# Mutations in an antibody Fv against ribosomal protein eL30

The target was the archaeal large ribosomal subunit protein eL30.

Target sequence: MAVDISKEIRRAVDSGKTVFGLKQSSKSVLTGSGKLLIVAGNTPAKIREKAIGEAGVSSIPVYEFNGSGLELGSVCGKPFTVSLMVVEDEGKSKVVEAVTKKAVKAK

Starting Fv: VH: QVQLVQSGAEVKKPGASVKVSCKASGYTFTTNDFHWVRQAPGQGLEWMGYILTNTGKTKYNEKFKGKATMTSDTSASTAYMELSSLRSDDTAVYYCARIAEKGGDALAYWGQGTTVTVSS VL: DIVMTQSPSTLSASVGDRVTITCKASQSVEEYLAWYQQKPGKAPKLLISDAQYLASGVPSRFSGSGSGTEFTLTISSLQPDDFATYFCQQHYSLPWTFGQGTKLEIK

The two are predicted to dock like this:
Amino acid sequence: MAVDISKEIRRAVDSGKTVFGLKQSSKSVLTGSGKLLIVAGNTPAKIREKAIGEAGVSSIPVYEFNGSGLELGSVCGKPFTVSLMVVEDEGKSKVVEAVTKKAVKAK
Amino acid sequence: QVQLVQSGAEVKKPGASVKVSCKASGYTFTTNDFHWVRQAPGQGLEWMGYILTNTGKTKYNEKFKGKATMTSDTSASTAYMELSSLRSDDTAVYYCARIAEKGGDALAYWGQGTTVTVSS
Amino acid sequence: DIVMTQSPSTLSASVGDRVTITCKASQSVEEYLAWYQQKPGKAPKLLISDAQYLASGVPSRFSGSGSGTEFTLTISSLQPDDFATYFCQQHYSLPWTFGQGTKLEIK
């Protein structure tokens, strides 16, 4: 049975530690607190490229969510738009494992 | 090129209902949203809510709960909005709108609008 | 609900002028602020998303800036096509809300 990344994202929000938004996500990535950067699929190119570049410098994996910031916010159970978010502690979720395992299988 | 084509103007009496359609066509649909926005004569814009066509999931502005019902036909890339128990203050232009793939969550594509006139 | 307040309500200007329209949010919307242009009898047209990112096909004389609670739309050199009504809109928190509009008129 394939892992439902959206459910694992929600579980990370509910049981772990996550930050949302452009400023908090950049800070989390650049200070080394983050374990996974999640980027909404419709994020404007300059914002997306900057965030992915920062994650690359910090050796943090990136998951590109197949959906809008509105949809990612909904997945997280938030009434606000989430274009960028960072998982700092996955809690009871398998979101970090699922992203890493998916990248290996795509080889 | 993305196009949103809405159904034509409607004239209704108080107490009736109306169903407005919005059909999406074009090459670049990677989002699933249809938003509805109203504009009363001479007034500003009000966001009414959205539907996600892939799941049928809806969110309503609280102001329009019970007034508006949003549905969709996933196979036809068409969204619908039904307005019930119409009153004269429901007279407005109703727009559908959608998010662009790379433009953030701003409403990049707009239908031409459907004028609904409610008069006794 | 987040209240969006535009100023001025009406602005008179001449072709070639530089104009600035401001939008104030009742609470932080981070960078999730859009600007729309609307001409009589037409649907709104997206100009700017995420505070500063030009929508496809929008002339570079349009620019946006700001974050948090205060935002500006600037037109560096007005053209005849720019006389219209302009709306800001927060796309951060549901319900999404629009400013009351700014009518830009020919002097």

All structures were computer-generated, and every effect on binding was predicted from them rather than measured.

## CDR-H2 and the aromatic side chains

The first step was H:p.Asn54Lys (H: and L: mark the Fv's heavy and light chains, each numbered sequentially). This CDR-H2 asparagine had no consistent contact with the target. The modelled interaction was essentially unchanged, and the starting design was retained. The lysine found no stable partner either, and H:Ile99 lost its contact with target Leu70.

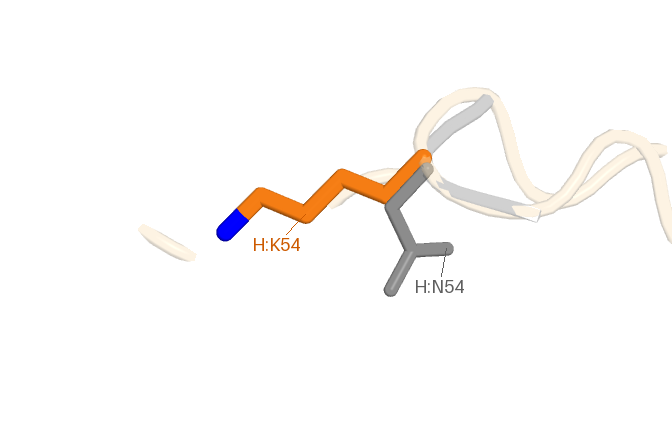
H:p.Asn54Lys, with the old side chain gray and the new one orange; target residues, blue in close-ups, were too distant to be drawn here. Only one of the repeated predictions is pictured each time, with dashes for its possible hydrogen bonds; the description keeps to bonds found in a majority of the models.

L:p.Trp96Pro replaced a CDR-L3 tryptophan that lay against target Leu70. The variant came out behind in the prediction and was dropped. It could not be placed reliably on the target. Proline probably removed a broad nonpolar surface from beside the leucine, and may also have distorted the loop.

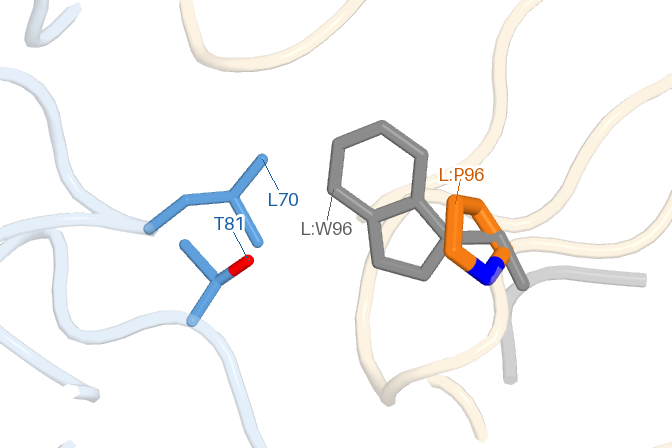
L:p.Trp96Pro with target Leu70 and Thr81.

In CDR-L1, L:p.Tyr32Lys changed a tyrosine that rested on target Thr81 and Ser83 and hydrogen-bonded to the Ser83 backbone. The modelled interaction got stronger, making this the best design so far. The lysine hydrogen-bonded to target Ser83, while target Thr81 gained a contact with L:Trp96 and lost one of its bonds to the L:Tyr92 backbone. A flexible donor may have suited this polar patch better than a bulky ring.

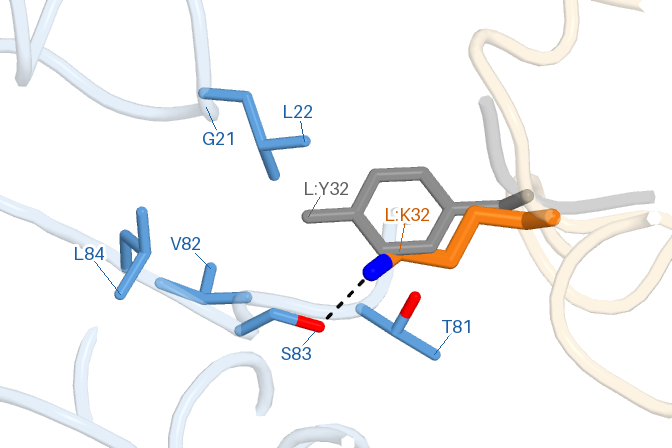
L:p.Tyr32Lys with target Gly21, Leu22 and Thr81 to Leu84.

The next step, L:p.His91Tyr, altered a CDR-L3 residue whose backbone hydrogen-bonded to target Thr81. It came out far behind in the prediction. The backbone bond survived, so the contacts did not explain the loss; the larger ring may have fitted poorly among the Fv's own loops.

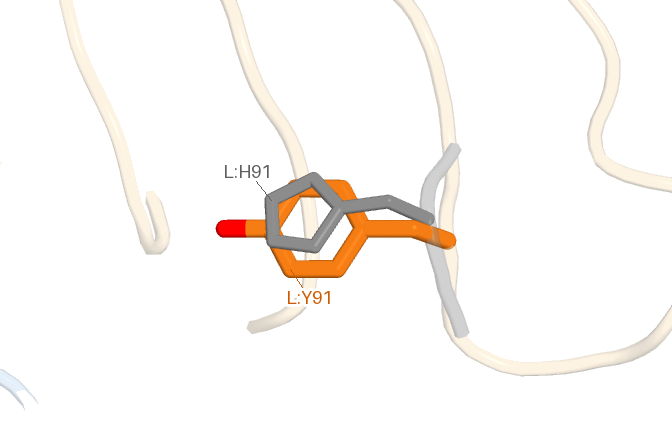
L:p.His91Tyr, with no target residue near enough to be drawn.

L:p.Tyr92Arg changed the neighbouring residue, which leaned on target Phe80 and shared a main-chain hydrogen bond with target Thr81. The modelled interaction became much weaker. No dependable binding geometry emerged, possibly because a flexible, charged side chain was a poor substitute for an aromatic ring against phenylalanine.

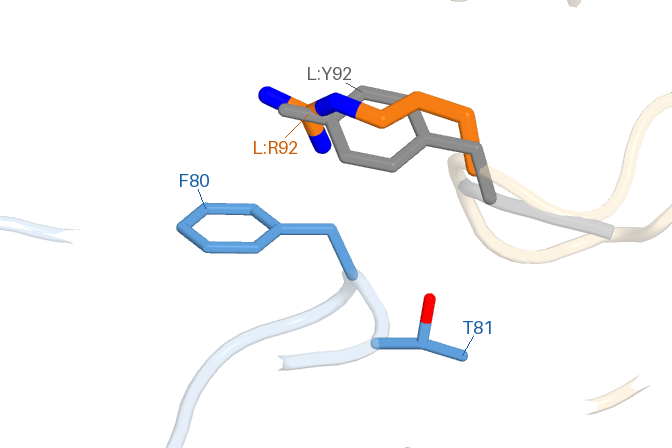
L:p.Tyr92Arg overlaid on the earlier design's pose, with target Phe80 and Thr81.

In CDR-H2, H:p.Tyr50Lys replaced another ring in contact with target Leu70. This weakened the modelled interaction. The lysine still reached the leucine, but hydrogen bonds disappeared between H:Asn32 and target Glu71, H:Lys57 and target Ser74, and the backbones of L:Leu94 and target Pro79. The rigid ring may have helped hold the surrounding contacts in register.

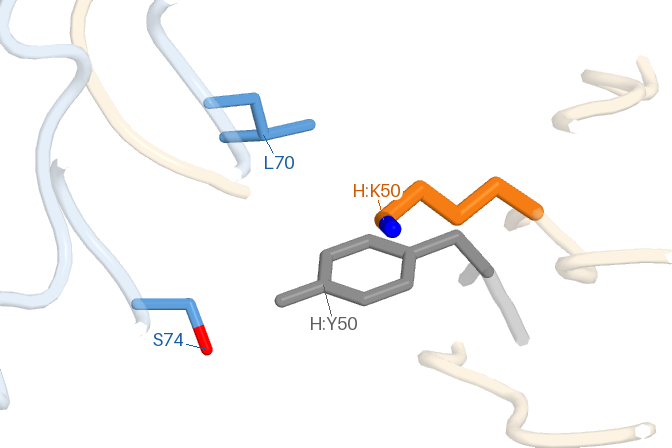
H:p.Tyr50Lys with target Leu70 and Ser74.

L:p.Tyr92Ser put a small polar residue in place of the tyrosine that met target Phe80 and bonded to the target Thr81 backbone. In the prediction it fell far behind the best design so far. Its placement on the target was uncertain. Since both serine and arginine fared badly, loss of the ring was a likelier common cause than charge.

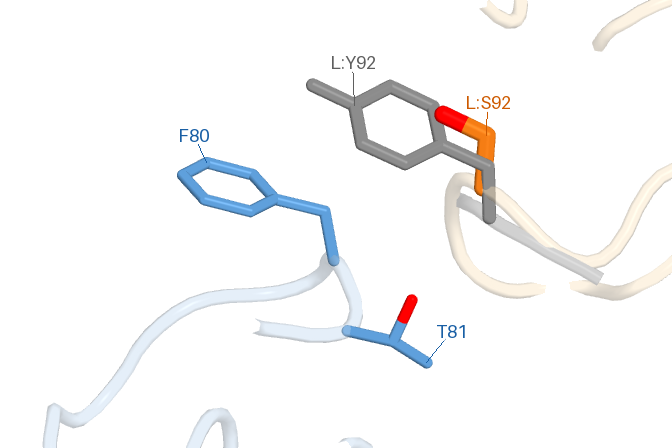
L:p.Tyr92Ser overlaid on the earlier design's pose, with target Phe80 and Thr81.

## The CDR-L1 edge and CDR-H3

L:p.Glu30Asp shortened an acidic CDR-L1 side chain that only grazed target Gly21. The modelled interaction got weaker, and glutamate was kept. Aspartate had the same charge and the same marginal contact, leaving no evident reason for the difference.

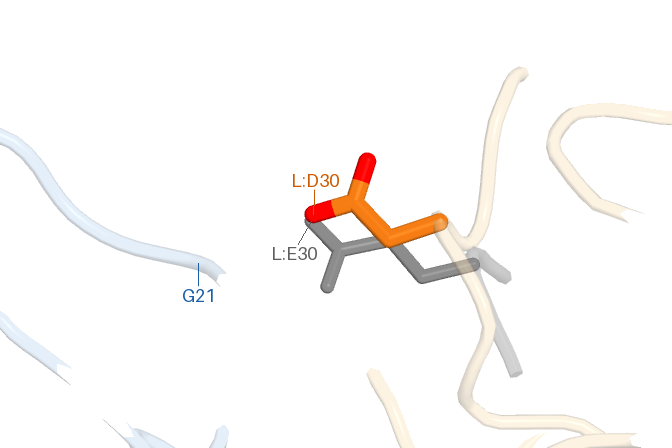
L:p.Glu30Asp with target Gly21.

H:p.Ile99Asn changed a CDR-H3 isoleucine that, in the best design so far, sat against target Ser68. The variant came out ahead in the prediction and was carried forward. The asparagine merely brushed target Asn42 and Ser68, and H:Lys102 now lay near the like charge of target Arg48. These contacts did not account for the gain, although an amide may have been more compatible with such polar neighbours.

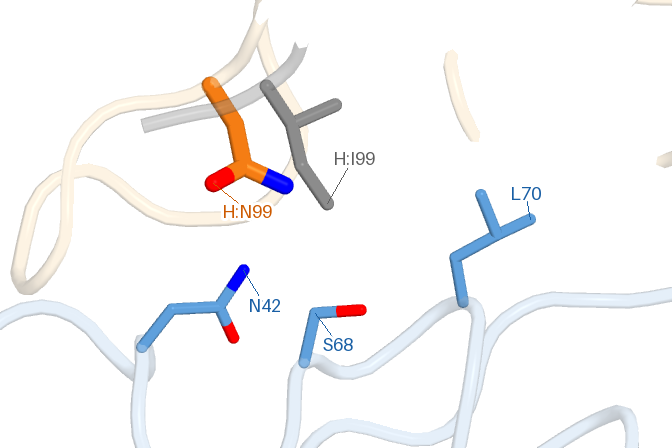
H:p.Ile99Asn with target Asn42, Ser68 and Leu70.

H:p.Lys102Ser removed that lysine, which hydrogen-bonded to the backbone of target Gly41 while close to target Arg48. A weaker modelled interaction resulted. Serine made only glancing contacts along target Asn42 to Ala45. The bond within reach of the longer side chain apparently outweighed any repulsion.

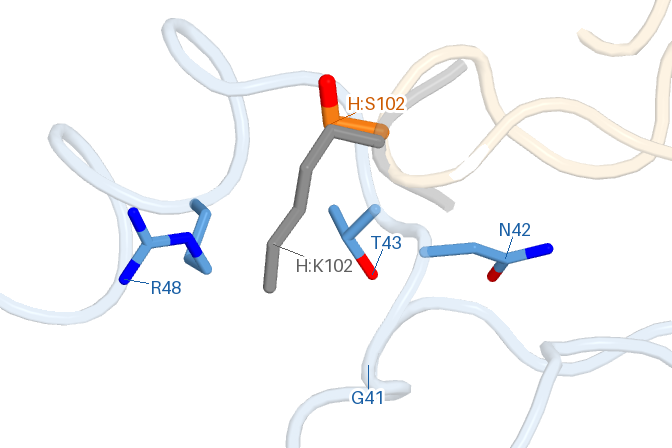
H:p.Lys102Ser with target Gly41, Asn42, Thr43 and Arg48.

The following step combined H:p.Gly104Asp + L:p.Glu30Asp. The glycine's backbone hydrogen-bonded to both the main chain and side chain of target Asn42, while the glutamate skimmed target Gly21. The pair came out far behind in the prediction, with no well-defined complex. L:p.Glu30Asp had already been unfavourable alone, and a side chain at H:104 may have crowded the close approach to target Asn42, but the glycine mutation was not tested separately.

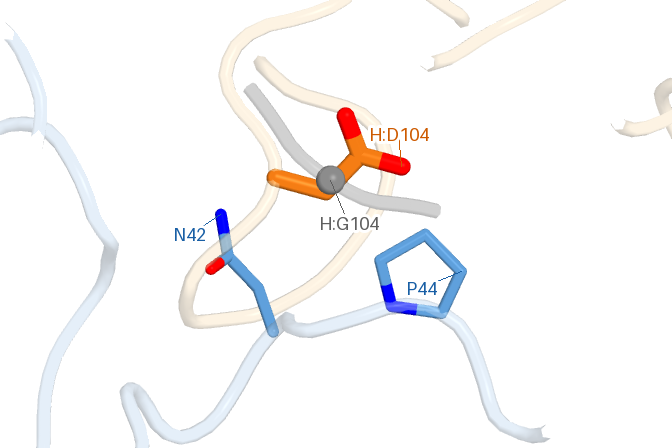
H:p.Gly104Asp overlaid on the earlier design's pose, with target Asn42 and Pro44.

## The rim near target Glu71, Pro79 and Pro44

H:p.Asn54Lys + L:p.Ser93Leu changed two lightly engaged residues: the asparagine now just reached target Glu71, and the CDR-L3 serine brushed target Pro79 and Phe80. The modelled interaction strengthened, and both mutations joined the best design so far. H:Lys54 formed a salt bridge with target Glu71 and a hydrogen bond to the target Asn66 backbone, while L:Leu93 settled against target Pro79. H:Lys102 was no longer close to target Arg48. Charge pairing, added nonpolar contact or both could have been responsible. The same lysine had found no partner in the first step, suggesting that its contacts depended on the rest of the design.

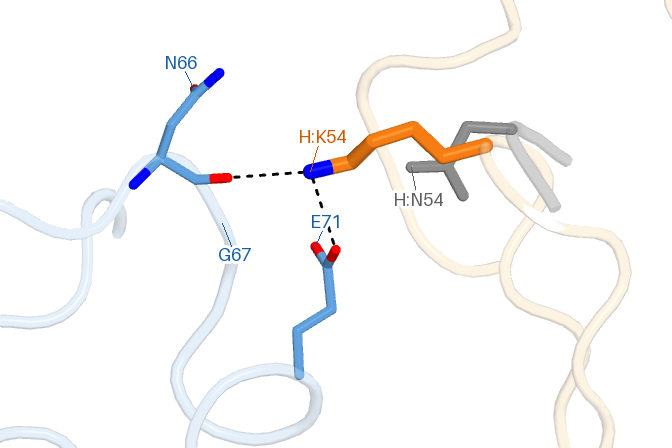
H:p.Asn54Lys with target Asn66, Gly67 and Glu71.

In CDR-L2, L:p.Tyr53Asn replaced a ring that lay across target Pro44, Lys46 and Ile47. The variant came out about level in the prediction and was not adopted. Asparagine kept only the proline contact, and H:Lys102 again approached target Arg48. The ring's additional contacts therefore seemed to contribute little.

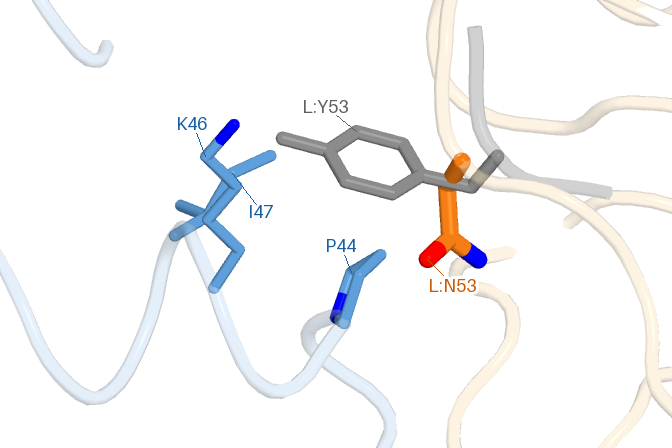
L:p.Tyr53Asn with target Pro44, Lys46 and Ile47.

## The hydrogen-bond network around target Asn42, Ser68 and Thr81

H:p.Asn99Ile + H:p.Asp105Lys altered two CDR-H3 positions. The asparagine lightly touched target Asn42 and Ser68. The aspartate hydrogen-bonded to target Asn42 and the backbone of target Gly69 and Leu70, and fitted against target Gly69 and Thr81. The modelled interaction got far weaker, and no reliable arrangement was found. Carboxylates suit the exposed backbone NH groups at the start of a helix, where target Gly69 and Leu70 lay, and a lysine side chain cannot accept those bonds. This probably added to the cost of restoring isoleucine, though the step did not separate the two.

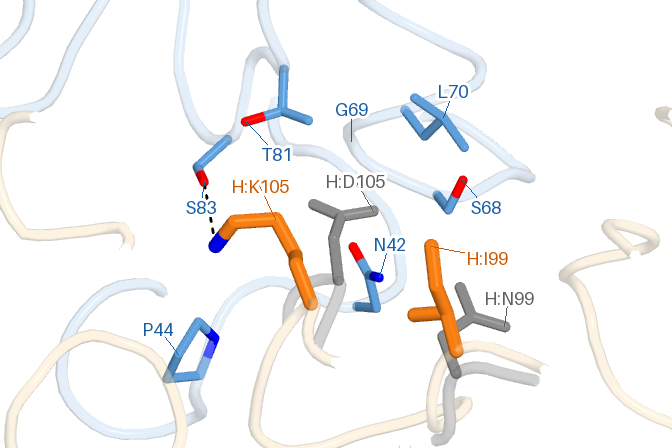
H:p.Asn99Ile + H:p.Asp105Lys with target residues including Asn42, Ser68, Gly69, Leu70 and Thr81.

H:p.Asp33Arg reversed the charge of a CDR-H1 residue that hydrogen-bonded to target Ser68, contacted target Leu70 and sat near the similarly negative target Glu71. The prediction put it far behind. Arginine kept the leucine contact but not the serine bond. H:Lys54 lost its links to target Asn66 and Glu71, and H:Lys57 its bond to target Ser74; new CDR-L3 contacts with target Phe80 and Thr81 did not compensate. The large cation may have displaced the two lysines.

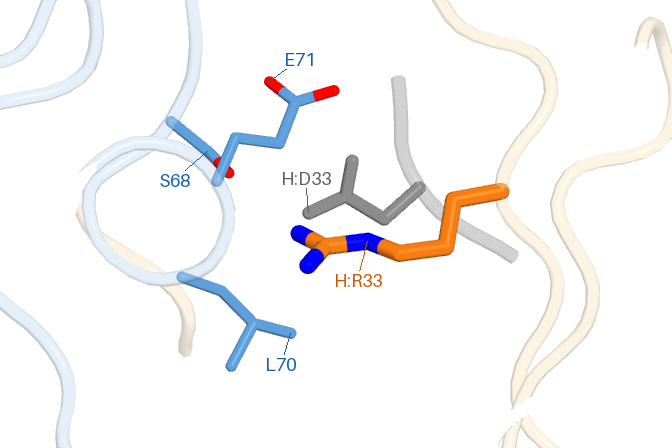
H:p.Asp33Arg with target Ser68, Leu70 and Glu71.

H:p.Asp33Gln + L:p.His91Arg neutralised the same aspartate beside target Ser68, Leu70 and Glu71, and replaced the histidine whose backbone bonded to target Thr81. Together they greatly weakened the modelled interaction. Both positions kept their hydrogen bonds, and the light chain gained contacts with target Phe80 and Thr81. However, H:Gln33 left target Leu70, H:Lys54 lost both partners, and H:Asp105 lost its bond to target Gly69. Either larger side chain could have disturbed the network.

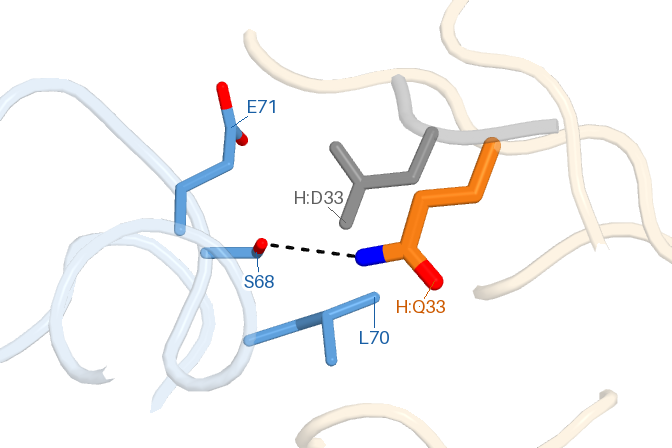
H:p.Asp33Gln with target Ser68, Leu70 and Glu71.

H:p.Gly104Ala + L:p.Tyr92Phe added a methyl group to the glycine bonded to target Asn42 and took the hydroxyl from the tyrosine engaging target Phe80 and Thr81. This variant came out far behind in the prediction. Both positions retained their contacts, but H:Asp33 no longer rested on target Leu70, nor L:Trp96 on target Thr81. Those shifts did not readily explain so large a loss, and neither mutation could be singled out.

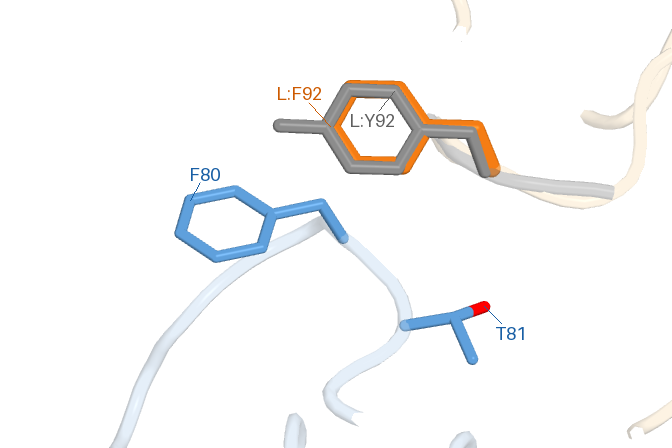
L:p.Tyr92Phe with target Phe80 and Thr81.

## The interface as a whole

The best design overall carried H:p.Asn54Lys + H:p.Ile99Asn + L:p.Tyr32Lys + L:p.Ser93Leu. It came out far ahead of the starting Fv in the prediction, and its interface was modelled with confidence.

Final Fv: VH: QVQLVQSGAEVKKPGASVKVSCKASGYTFTTNDFHWVRQAPGQGLEWMGYILTKTGKTKYNEKFKGKATMTSDTSASTAYMELSSLRSDDTAVYYCARNAEKGGDALAYWGQGTTVTVSS VL: DIVMTQSPSTLSASVGDRVTITCKASQSVEEKLAWYQQKPGKAPKLLISDAQYLASGVPSRFSGSGSGTEFTLTISSLQPDDFATYFCQQHYLLPWTFGQGTKLEIK

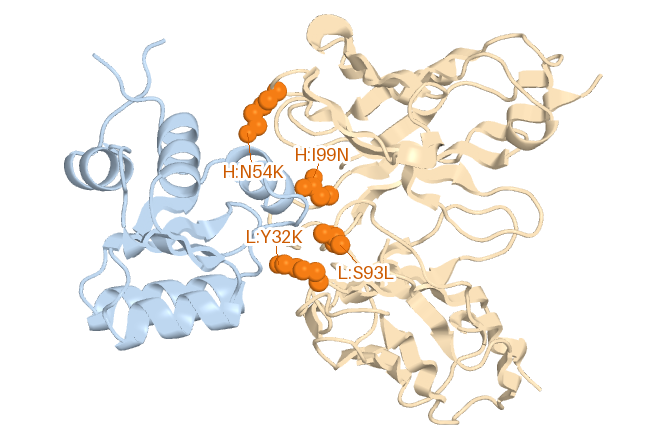
The final complex, with the target pale blue, the Fv pale orange and the side chains that differ from the start as orange spheres.

The predictions favoured a nonpolar core, with H:Tyr50, L:Leu94 and L:Trp96 around target Leu70 and L:Tyr92 against target Phe80. Beside it they favoured short acidic side chains: H:Asp105 at the start of the target's Gly69 helix and H:Asp33 at target Ser68. The target's Gly41–Asn42 loop was best met by glycine at H:104 and a long donor at H:102.

The predicted gains came from polar residues facing polar patches, at L:32 and H:99, and from the combination of a cation at H:54 near target Glu71 with a leucine at L:93 on target Pro79. L:53 tolerated a smaller side chain. The predictions disfavoured removing the core aromatic rings, enlarging L:His91, shortening H:Lys102 or L:Glu30, and every variant that altered H:Asp33, H:Gly104 or H:Asp105. Removing a like charge near the target brought no predicted benefit when hydrogen bonds were lost with it.